Target, the DUF2288 domain-containing protein from Gammaproteobacteria: MSQQAPDPKDPQLLRQKLALETARIGWRELEAHHARGVVVQVADQLDLVEVAMQLISDNKPQFEAWLASGEIGPVADADAHTWHHESAAVWALVVAPWVLVQQRGENEAAGKPASARLQ

Starting binder, a nanobody and the first working design: QVQLVETGGGLVQAGGSLRLSCAASGNVSNINSMGWYRQAPGKQRELVAAIGYFGRAEYADSVQGRFTISRDNAKNAVYLQMNSLTPEDTAVYFCNAFEISAARGGGVEDYWGQGTQVTVSS

Backbone model:
């Protein structure tokens, strides 16, 4: 077998892979993940792929700062209920065991994400 | 460790179709994307198609519109439907899985199958 495999730890390759992993998905498809407590909402001002990069690199101080500032946090059950009834969609990115979600994307009209309530 | 087993390769006439399958086994909980690469003799391995955990697919330009990648997360399996095959598609096709986790020490890892030969006769 030929040995031309790219280095998976190359930051540019990893960003490309994470962009592939990022998908616009209906909230209803994530409700089982929410029930297990593994969904993390990411504030609109953060870059979802860069949050994933810091999570993969185990940057605990950065992650704790984002939790303290409210820029990341769980999805409130009330917001999950609203999103269910509105058939809302979110940007989603899996970094096992977590599912990172972000309500607003580059191609979406501005809206306030539920993460503002977690502050 | 993750093990990948490809099936579905073989010999087919130009214009024909094949469906490749790849199943992952072992510690599969951290697999994110899966995909197919191919390598013809004397050429570099190239991406054919990849599919993310939630189903977003990418294709090489040379196969766009002819090949379709799909995935079954419950079975940890990925499939490649190859239509309108030409002799230029002849290659060894390798299944790939990309592992991403936030575990202590943080990690990414590529896993590769042994490859399956696809030969398209004119």
């Amino acid at each position: 077998m030929s040995q031309q495999a790219p280095d998976p730890k190359d930051p540019q390759l990893l960003r490309q892979k994470l962009a592939l992993e990022t998908a616009r998905i209906g909230w209803r498809e994530l409700e089982a993940h929410h029930a297990r407590g593994v969904v993390v909402q990411v504030a609109d001002q953060l870059d979802l792929v860069e949050v994933a990069m810091q999570l993969i690199s185990d940057n605990k101080p950065q992650f704790e700062a984002w939790l303290a500032s409210g820029e990341i946090g769980p999805v409130a059950d009330a917001d999950a209920h609203t999103w269910h009834h509105e058939s809302a969609a979110v940007w989603a990115l899996v970094v096992a065991p977590w599912v990172l979600v972000q309500q607003r994307g580059e191609n979406e009209a501005a809206g306030k994400p539920a993460s503002a309530r977690l502050q | 460790q993750v093990q990948l087993v490809e099936t579905g390769g073989g010999l087919v006439q130009a214009g024909g179709s094949l469906r490749l399958s790849c199943a992952a086994s072992g510690n599969v909980s951290n697999i994110n994307s899966m995909g197919w690469y191919r390598q013809a003799p004397g050429k570099q391995r190239e991406l054919v198609a990849a599919i993310g955990y939630f189903g977003r697919a990418e294709y090489a330009d040379s196969v766009q519109g002819r090949f379709t990648i799909s995935r079954d997360n419950a079975k940890n399996a990925v499939y490649l439907q190859m239509n309108s095959l030409t002799p230029e598609d002849t290659a060894v096709y390798f299944c790939n899985a990309f592992e991403i986790s936030a575990a202590r020490g943080g990690g990414v890892e590529d896993y590769w199958g042994q490859g399956t030969q696809v030969t398209v006769s004119s």

All structures here are modelled, and every effect reported rests on how a structure prediction model rates the interface; nothing has been measured, so real binding remains unknown.

### Mutant 1: F54L + R56F

Problem: Describe the change in predicted affinity when Phe54 becomes leucine and Arg56 becomes phenylalanine, both in CDR2.

Solution: Predicted affinity falls, plainly. In the working design, the binder's Phe54 packs against the target's Ala23, Ile25, Leu30, Ala92 and Val94, while the Arg56 side chain hydrogen-bonds to the backbone of Ala19 and Thr22. The model cannot place the mutant reliably, so its contacts are unknown. A likely factor is that phenylalanine at 56 cannot replace arginine's hydrogen bonds, though F54L may matter as much. The working design is unchanged.

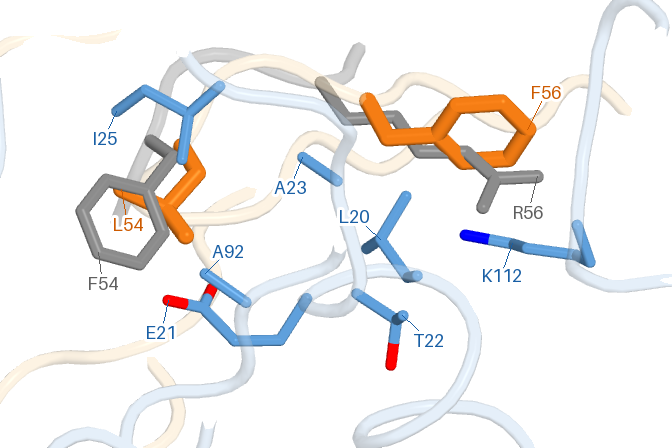
F54L and R56F near the target's Ala23, Ile25 and Ala92, with the old side chains in gray, the new ones in orange and the target's residues in blue. In every panel, a dashed line is a polar contact in that particular model; some don't hold up in repeat predictions, and the text doesn't count them.

### Mutant 2: R56Y + F98M

Problem: Does changing Arg56 in CDR2 to tyrosine and Phe98 in CDR3 to methionine leave the binder's predicted affinity intact?

Solution: No, predicted affinity drops, by a plain margin. Tyr56 finds no lasting contact where Arg56 bonds to the backbone of the target's Ala19 and Thr22. Met98 keeps Lys17 but loses Leu14, and the binder's framework Arg45 lets go of Met1. Losing arginine's charge and hydrogen bonds probably contributes, but the two mutations are not separated. Neither is kept.

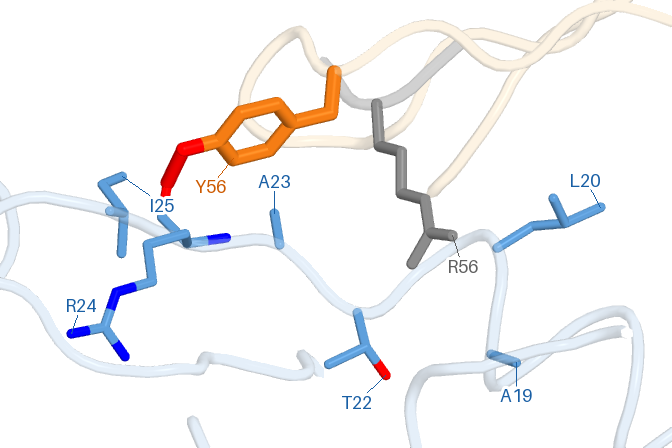
R56Y beside the target's Ala19, Leu20, Thr22 and Ala23.

### Mutant 3: I51V + Y53M

Problem: What verdict would you give I51V + Y53M, two CDR2 mutations, for binding the target?

Solution: Unfavourable; predicted binding goes down, plainly. Tyr53 offers its backbone to the target's Glu21 in a hydrogen bond and rests on Val94. Met53 keeps only the Val94 contact. Ile51 merely grazes Leu20, and the shorter Val51 loses even that. The missing Glu21 bond is the larger visible change and may explain the fall. The working design stays put.

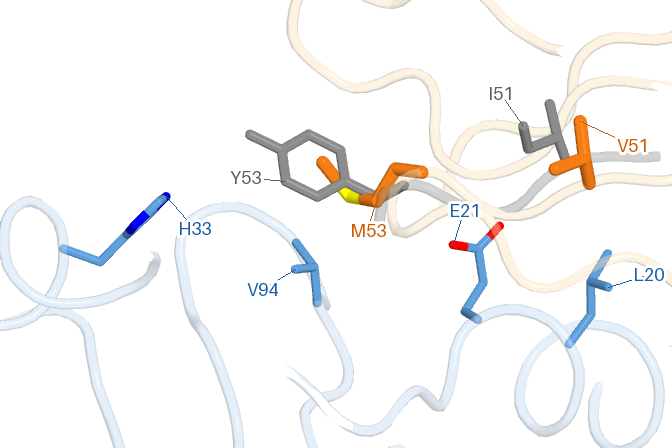
Y53M and I51V near the target's Leu20, Glu21 and Val94.

### Mutant 4: N32L + G52A + Y53W + R56P

Problem: Would this set, with one mutation in CDR1 (N32L) and three in CDR2, help or hurt the interaction with the target?

Solution: Hurt, and the predicted loss is large. Asn32 packs on the target's Glu21, and its side chain hydrogen-bonds to the backbone of Val94. Leucine has no polar group to do the same, and proline cannot supply Arg56's hydrogen bonds either. Those losses probably matter, but four mutations arrive together and the mutant has no dependable pose. None is carried forward.

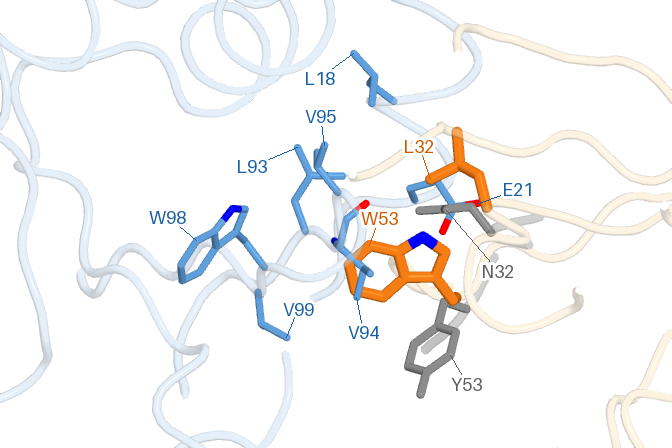
Y53W and N32L, laid onto the earlier design's pose, near the target's Glu21, Val94 and Trp98.

### Mutant 5: S101D + D110I

Problem: Does replacing Ser101 with aspartate and Asp110 with isoleucine, both in CDR3, disrupt the binder's predicted association with the target?

Solution: No, predicted association is essentially unaffected. Asp101 still only skims the target, now at Ala96 and Pro97. Ile110 gains packing on Pro8, a reasonable match between two nonpolar groups. Elsewhere, Arg45 loses Met1 and Ile100 loses Val95, so gains and losses may roughly cancel. Without an improvement, the working design remains as it was.

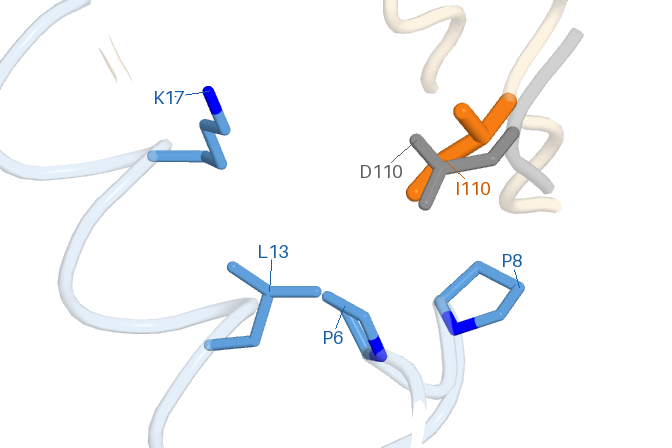
D110I near the target's Pro6, Pro8, Leu13 and Lys17.

### Mutant 6: S33R + D110H

Problem: True or false: relative to the working design, S33R in CDR1 with D110H in CDR3 would favor predicted binding.

Solution: False; it would disfavor predicted binding, and by a large margin. Ser33's backbone hydrogen-bonds to the target's Glu21, while Asp110 lies lightly against Pro6 and Lys17. Arginine is far bulkier than serine, and its positive charge would sit in a region that includes the target's Lys17, so crowding or repulsion is possible. With no trustworthy pose, that stays a guess. Both mutations are dropped.

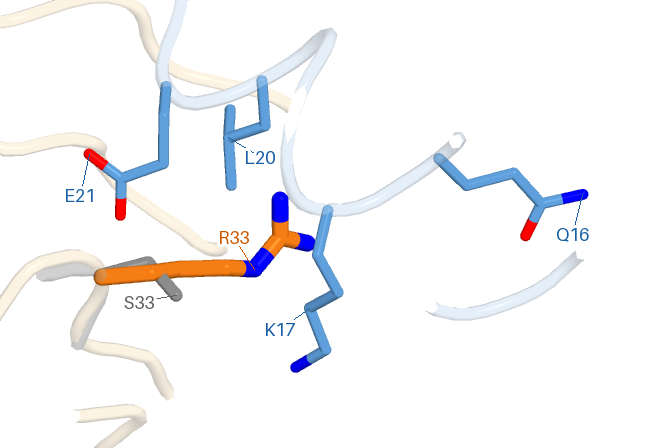
S33R, laid onto the earlier design's pose, near the target's Lys17, Leu20 and Glu21.

### Mutant 7: Y53G + E58N + I100K + R104H

Problem: Describe the change in predicted affinity when CDR2 takes Y53G and E58N while CDR3 takes I100K and R104H.

Solution: Predicted affinity falls heavily. Ile100 packs on the target's Ile56 and Val95, a greasy patch where a charged lysine is probably unwelcome. Tyr53 also touches Val94, which glycine, lacking a side chain, cannot cover. Glu58 packs on Leu20, and Arg104 barely meets Asp58. The mutant's pose is unreliable, and no single mutation can be blamed. The working design is kept.

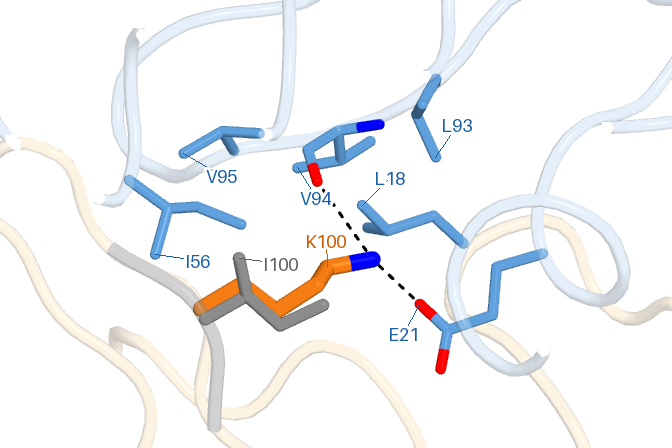
I100K near the target's Leu18, Ile56, Val94 and Val95.

### Mutant 8: S101N + A102V

Problem: Do S101N and A102V, neighbours in CDR3, leave the binder's predicted affinity intact?

Solution: No, predicted affinity actually increases, by a clear step. Ala102 packs only on the target's Leu55; Val102 adds Ile56 and Val95 and keeps the backbone-to-backbone hydrogen bond with Ala96. Asn101 turns a glancing touch into real packing on Ala96. Valine's larger nonpolar surface probably suits this patch, though the pair is tested together. Both mutations enter the working design, despite Arg45 losing Met1.

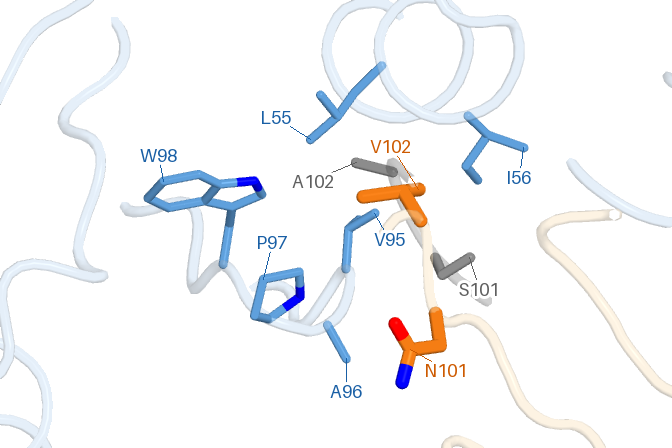
A102V and S101N near the target's Leu55, Ile56, Val95 and Ala96.

### Mutant 9: N32H + S33F

Problem: What verdict would you give N32H + S33F, side by side in CDR1, for binding the target?

Solution: Unfavourable; predicted binding goes down, plainly. Phe33 packs on the target's Lys17 and Leu20, and His32 takes up Val94 and Ala96. New contacts appear elsewhere too, including a salt bridge from Asp110 to Lys17. Yet both mutated positions lose their contacts with Glu21, which may outweigh the gains. The contacts alone do not settle it. The working design is unchanged.

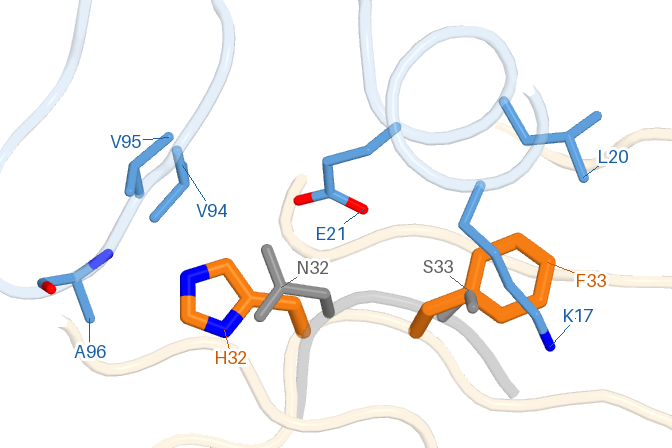
N32H and S33F near the target's Lys17, Leu20, Glu21 and Ala96.

### Mutant 10: G52R + Y53F + I100V + D110E

Problem: Would G52R and Y53F in CDR2, joined by I100V and D110E in CDR3, help or hurt the interaction with the target?

Solution: Hurt, with a large predicted loss. Gly52 only brushes the target's Leu20 and Glu21, so a long arginine there may simply be too big. The other changes are milder: Y53F removes a hydroxyl, I100V trims a nonpolar side chain and D110E keeps its charge. The mutant's placement is not credible enough to show which one matters. All four are discarded.

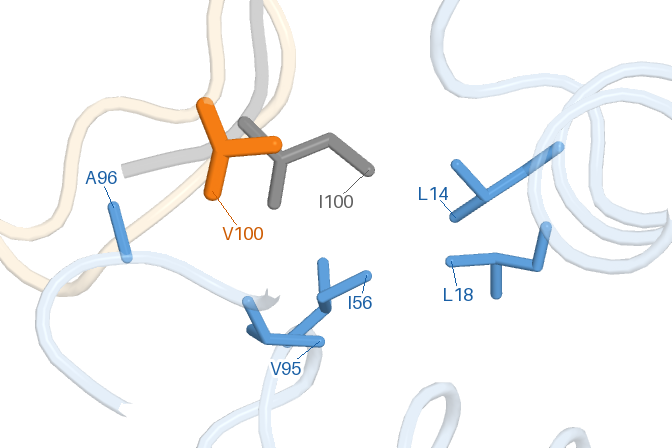
I100V, laid onto the earlier design's pose, near the target's Leu14, Ile56 and Val95.

### Mutant 11: S33L + I100V + N101E + G106A

Problem: Does this set, S33L in CDR1 plus three CDR3 mutations, disrupt the binder's predicted association with the target?

Solution: No, predicted association is about the same. Leu33 packs on the target's Lys17 and Leu20 but gives up Ser33's backbone bond to Glu21. Val100 keeps Ile56 and Val95 and adds a backbone-to-backbone bond with Ala96. Glu101 still packs on Ala96, while Ala106 loses a faint touch on Lys9. Asn32 gains a bond to Glu21 as Tyr53 loses one. The trades may balance. The working design stands.

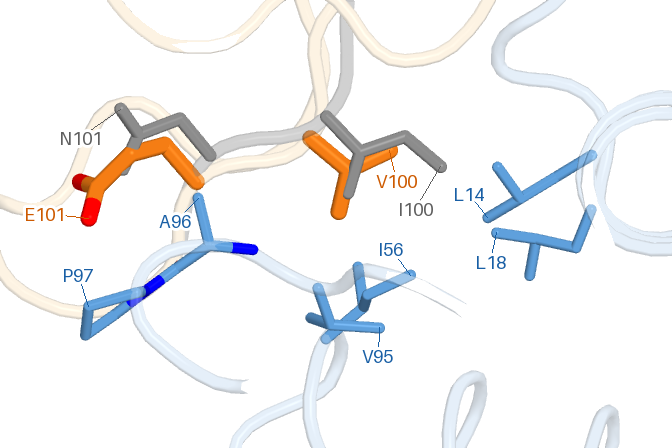
I100V and N101E near the target's Ile56, Val95, Ala96 and Pro97.

### Mutant 12: S33A + V102A

Problem: True or false: relative to the working design, S33A in CDR1 with V102A in CDR3 would favor predicted binding.

Solution: False; it would disfavor predicted binding, plainly. Ala33 keeps the backbone hydrogen bond to the target's Glu21. Ala102 keeps Leu55 and the backbone bond with Ala96 but loses Ile56 and Val95, the very contacts Val102 had added. The smaller nonpolar surface at 102 is a plausible cause, though S33A is not cleared. Val102 and Ser33 remain.

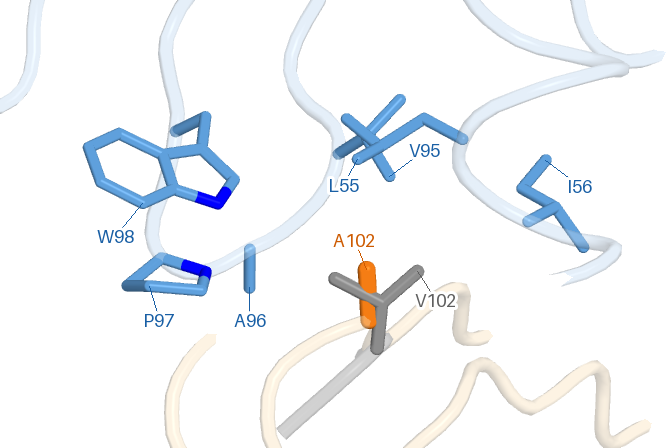
V102A near the target's Leu55, Ile56, Val95 and Ala96.

### Mutant 13: G52Q + D110N

Problem: Describe the change in predicted affinity resulting from G52Q in CDR2 and D110N in CDR3.

Solution: Predicted affinity falls sharply. Gly52 lies lightly against the target's Leu20 and Glu21, and Asp110 packs on Pro8. Glutamine brings much more bulk to position 52, which may not fit; asparagine is close to aspartate in size but lacks its charge. No believable pose is available to divide the blame. Neither mutation is adopted.

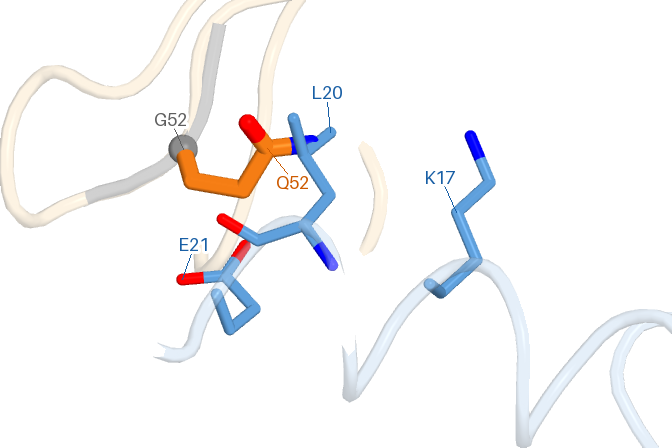
G52Q, laid onto the earlier design's pose, near the target's Lys17, Leu20 and Glu21.

### Mutant 14: S33I + I100V

Problem: Do S33I in CDR1 and I100V in CDR3 leave the binder's predicted affinity intact?

Solution: No, predicted affinity increases clearly. Ile33 swaps a backbone bond to the target's Glu21 for packing on Lys17 and Leu20. Val100 holds Ile56 and Val95 and gains a backbone-to-backbone bond with Ala96. Asn32 picks up Glu21, though Tyr53 loses its bond there and Phe54 loses Ala23. Added nonpolar contact at 33 is a likely contributor. Both mutations join the working design.

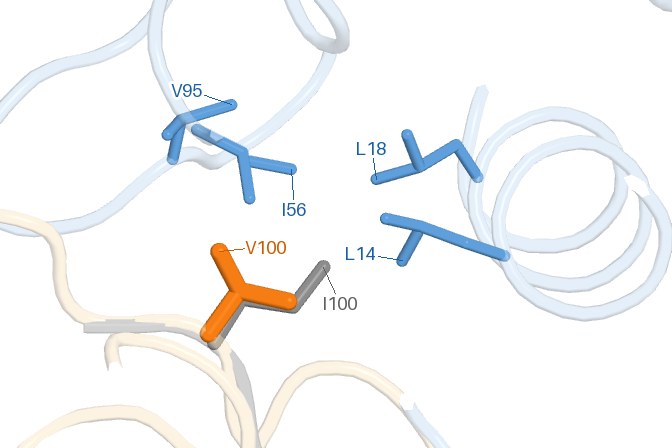
I100V near the target's Leu14, Leu18, Ile56 and Val95.

### Mutant 15: I33S + N101S

Problem: What verdict would you give I33S + N101S, which restore the starting residues in CDR1 and CDR3, for binding the target?

Solution: Unfavourable; predicted binding goes down by a large amount. Ser33 forms two kinds of hydrogen bond with the target's Glu21, yet gives up Ile33's packing on Lys17 and Leu20. Ser101 still packs on Ala96. Asn32 loses its bond to Glu21, and Val102 loses Ile56. Nonpolar contact at 33 seems worth more than the polar exchange, although N101S may share the blame. Ile33 and Asn101 stay.

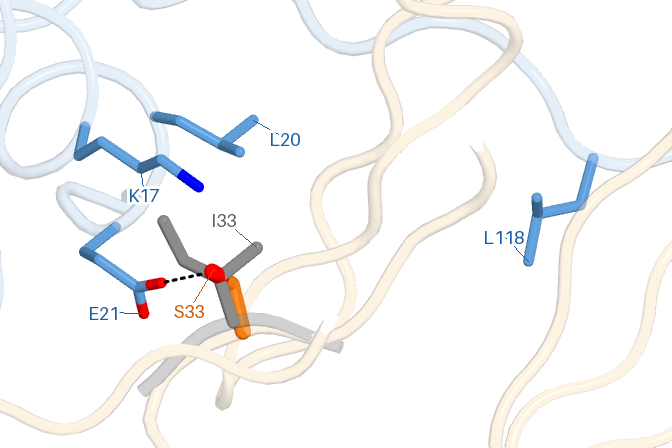
I33S near the target's Lys17, Leu20, Glu21 and Leu118.

### Mutant 16: N30S + G105P

Problem: Would N30S in CDR1 and G105P in CDR3 help or hurt the interaction with the target?

Solution: Help, by a clear predicted margin. The contacts do not say why: Ser30 only skims the target's Val94, position 105 has no steady contact before or after, and Val100 even loses Val95. Proline is stiffer than glycine, so a steadier CDR3 loop is one possibility. Both mutations are carried forward.

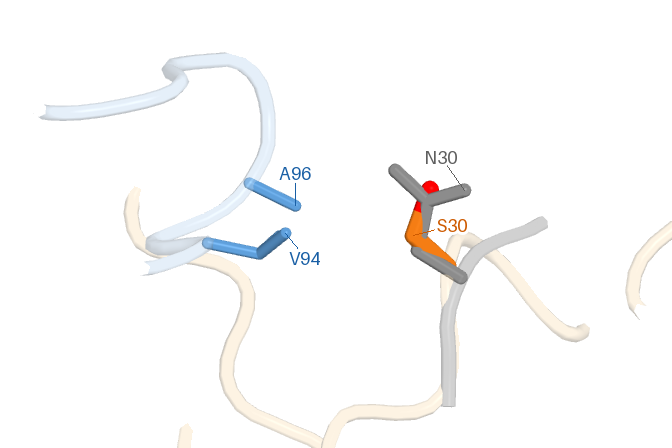
N30S near the target's Val94 and Ala96.

### Mutant 17: N32R + R56V

Problem: Does putting arginine at position 32 in CDR1 and valine at position 56 in CDR2 disrupt the binder's predicted association with the target?

Solution: Yes, predicted association is badly disrupted. Arg32 still packs on the target's Val94 but loses Asn32's hydrogen bonds and its contact with Glu21. Val56 packs on Ala23, but cannot replace Arg56's hydrogen bond to the backbone of Thr22. The whole pose shifts, and new contacts with Lys17 and Leu20 do not compensate. Lost polar contacts are a fair suspect. The working design keeps Asn32 and Arg56.

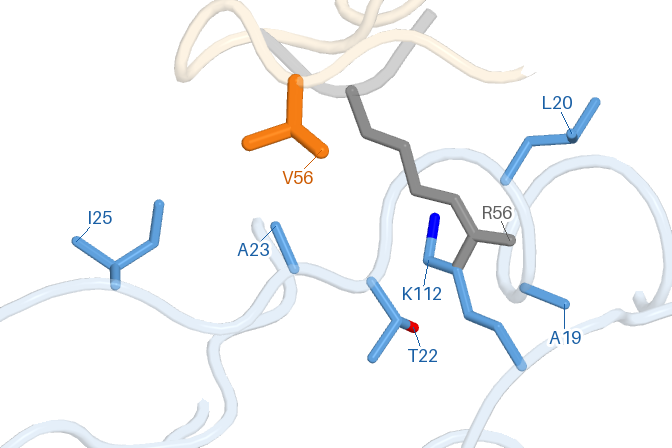
R56V near the target's Leu20, Thr22, Ala23 and Lys112.

### Mutant 18: Y53S + F98Y + V100I + V108I

Problem: True or false: relative to the working design, Y53S in CDR2 with F98Y, V100I and V108I in CDR3 would favor predicted binding.

Solution: True, by a clear predicted margin. Ser53 gives up the target's Val94 but hydrogen-bonds to Glu21. Tyr98 keeps Leu14 and Lys17, and adds packing on Pro8 and a hydrogen bond to its backbone. Ile100 reaches Leu14 and Leu18 as well as Ile56, at the cost of a backbone bond with Ala96. Ile108 keeps Val108's contacts. The added polar and nonpolar contacts probably both help, but credit cannot be split. All four mutations are kept.

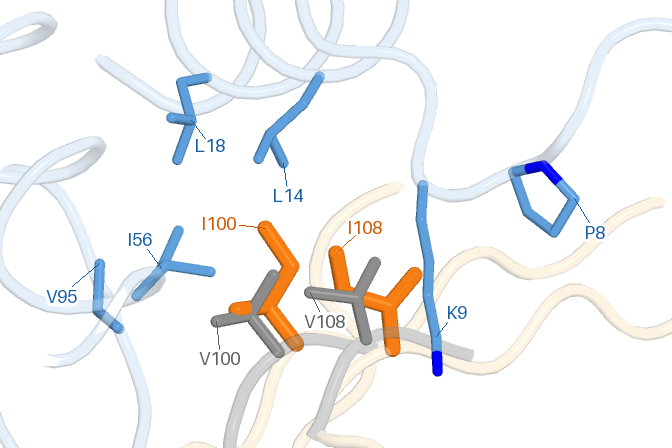
V100I and V108I near the target's Pro8, Leu14, Leu18 and Ile56.

### What this target wants from a binder

This last mutant is the best design overall, with a large predicted gain over the start: QVQLVETGGGLVQAGGSLRLSCAASGNVSSINIMGWYRQAPGKQRELVAAIGSFGRAEYADSVQGRFTISRDNAKNAVYLQMNSLTPEDTAVYFCNAYEINVARPGGIEDYWGQGTQVTVSS

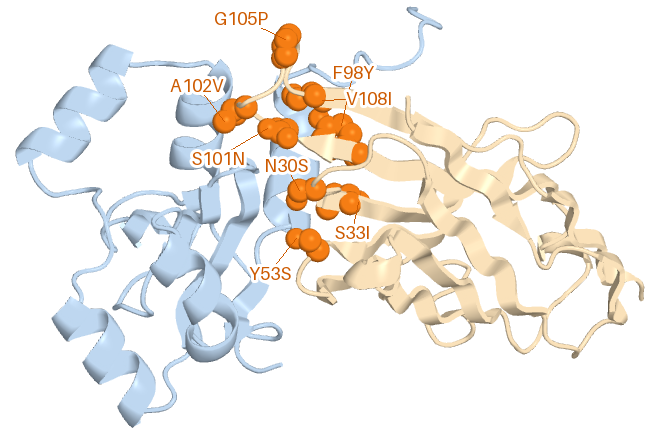
The whole final complex, with the target in pale blue, the binder in pale orange and the side chains that differ from the start as orange spheres.

The predictions favor a nonpolar CDR3 surface against the target's Leu14, Leu18, Ile56 and Val95. Position 102 prefers valine to alanine, and position 100 works with isoleucine or valine; lysine there appears only in a mutant that fares far worse. Tyrosine at 98 and isoleucine at 108 belong to the final gain, though neither is tested alone.

In CDR1, position 33 favors isoleucine over Lys17 and Leu20. Leucine appears in a neutral mutant, while serine, alanine, phenylalanine and arginine appear in weaker ones. Asn32 should stay polar and uncharged: leucine, histidine and arginine all come with predicted losses.

In CDR2, keep Phe54 against the strands and Arg56 beside them; every mutant that replaces Arg56 scores worse. Gly52 is best left small, since alanine, arginine and glutamine all accompany large losses. At 53, serine bonding to Glu21 is favored, whereas methionine, tryptophan, glycine and phenylalanine accompany losses. Asp110 is also safest kept, although isoleucine appears in a neutral mutant.

Most of these mutations were tested in company, so treat each lesson as a lead to test singly.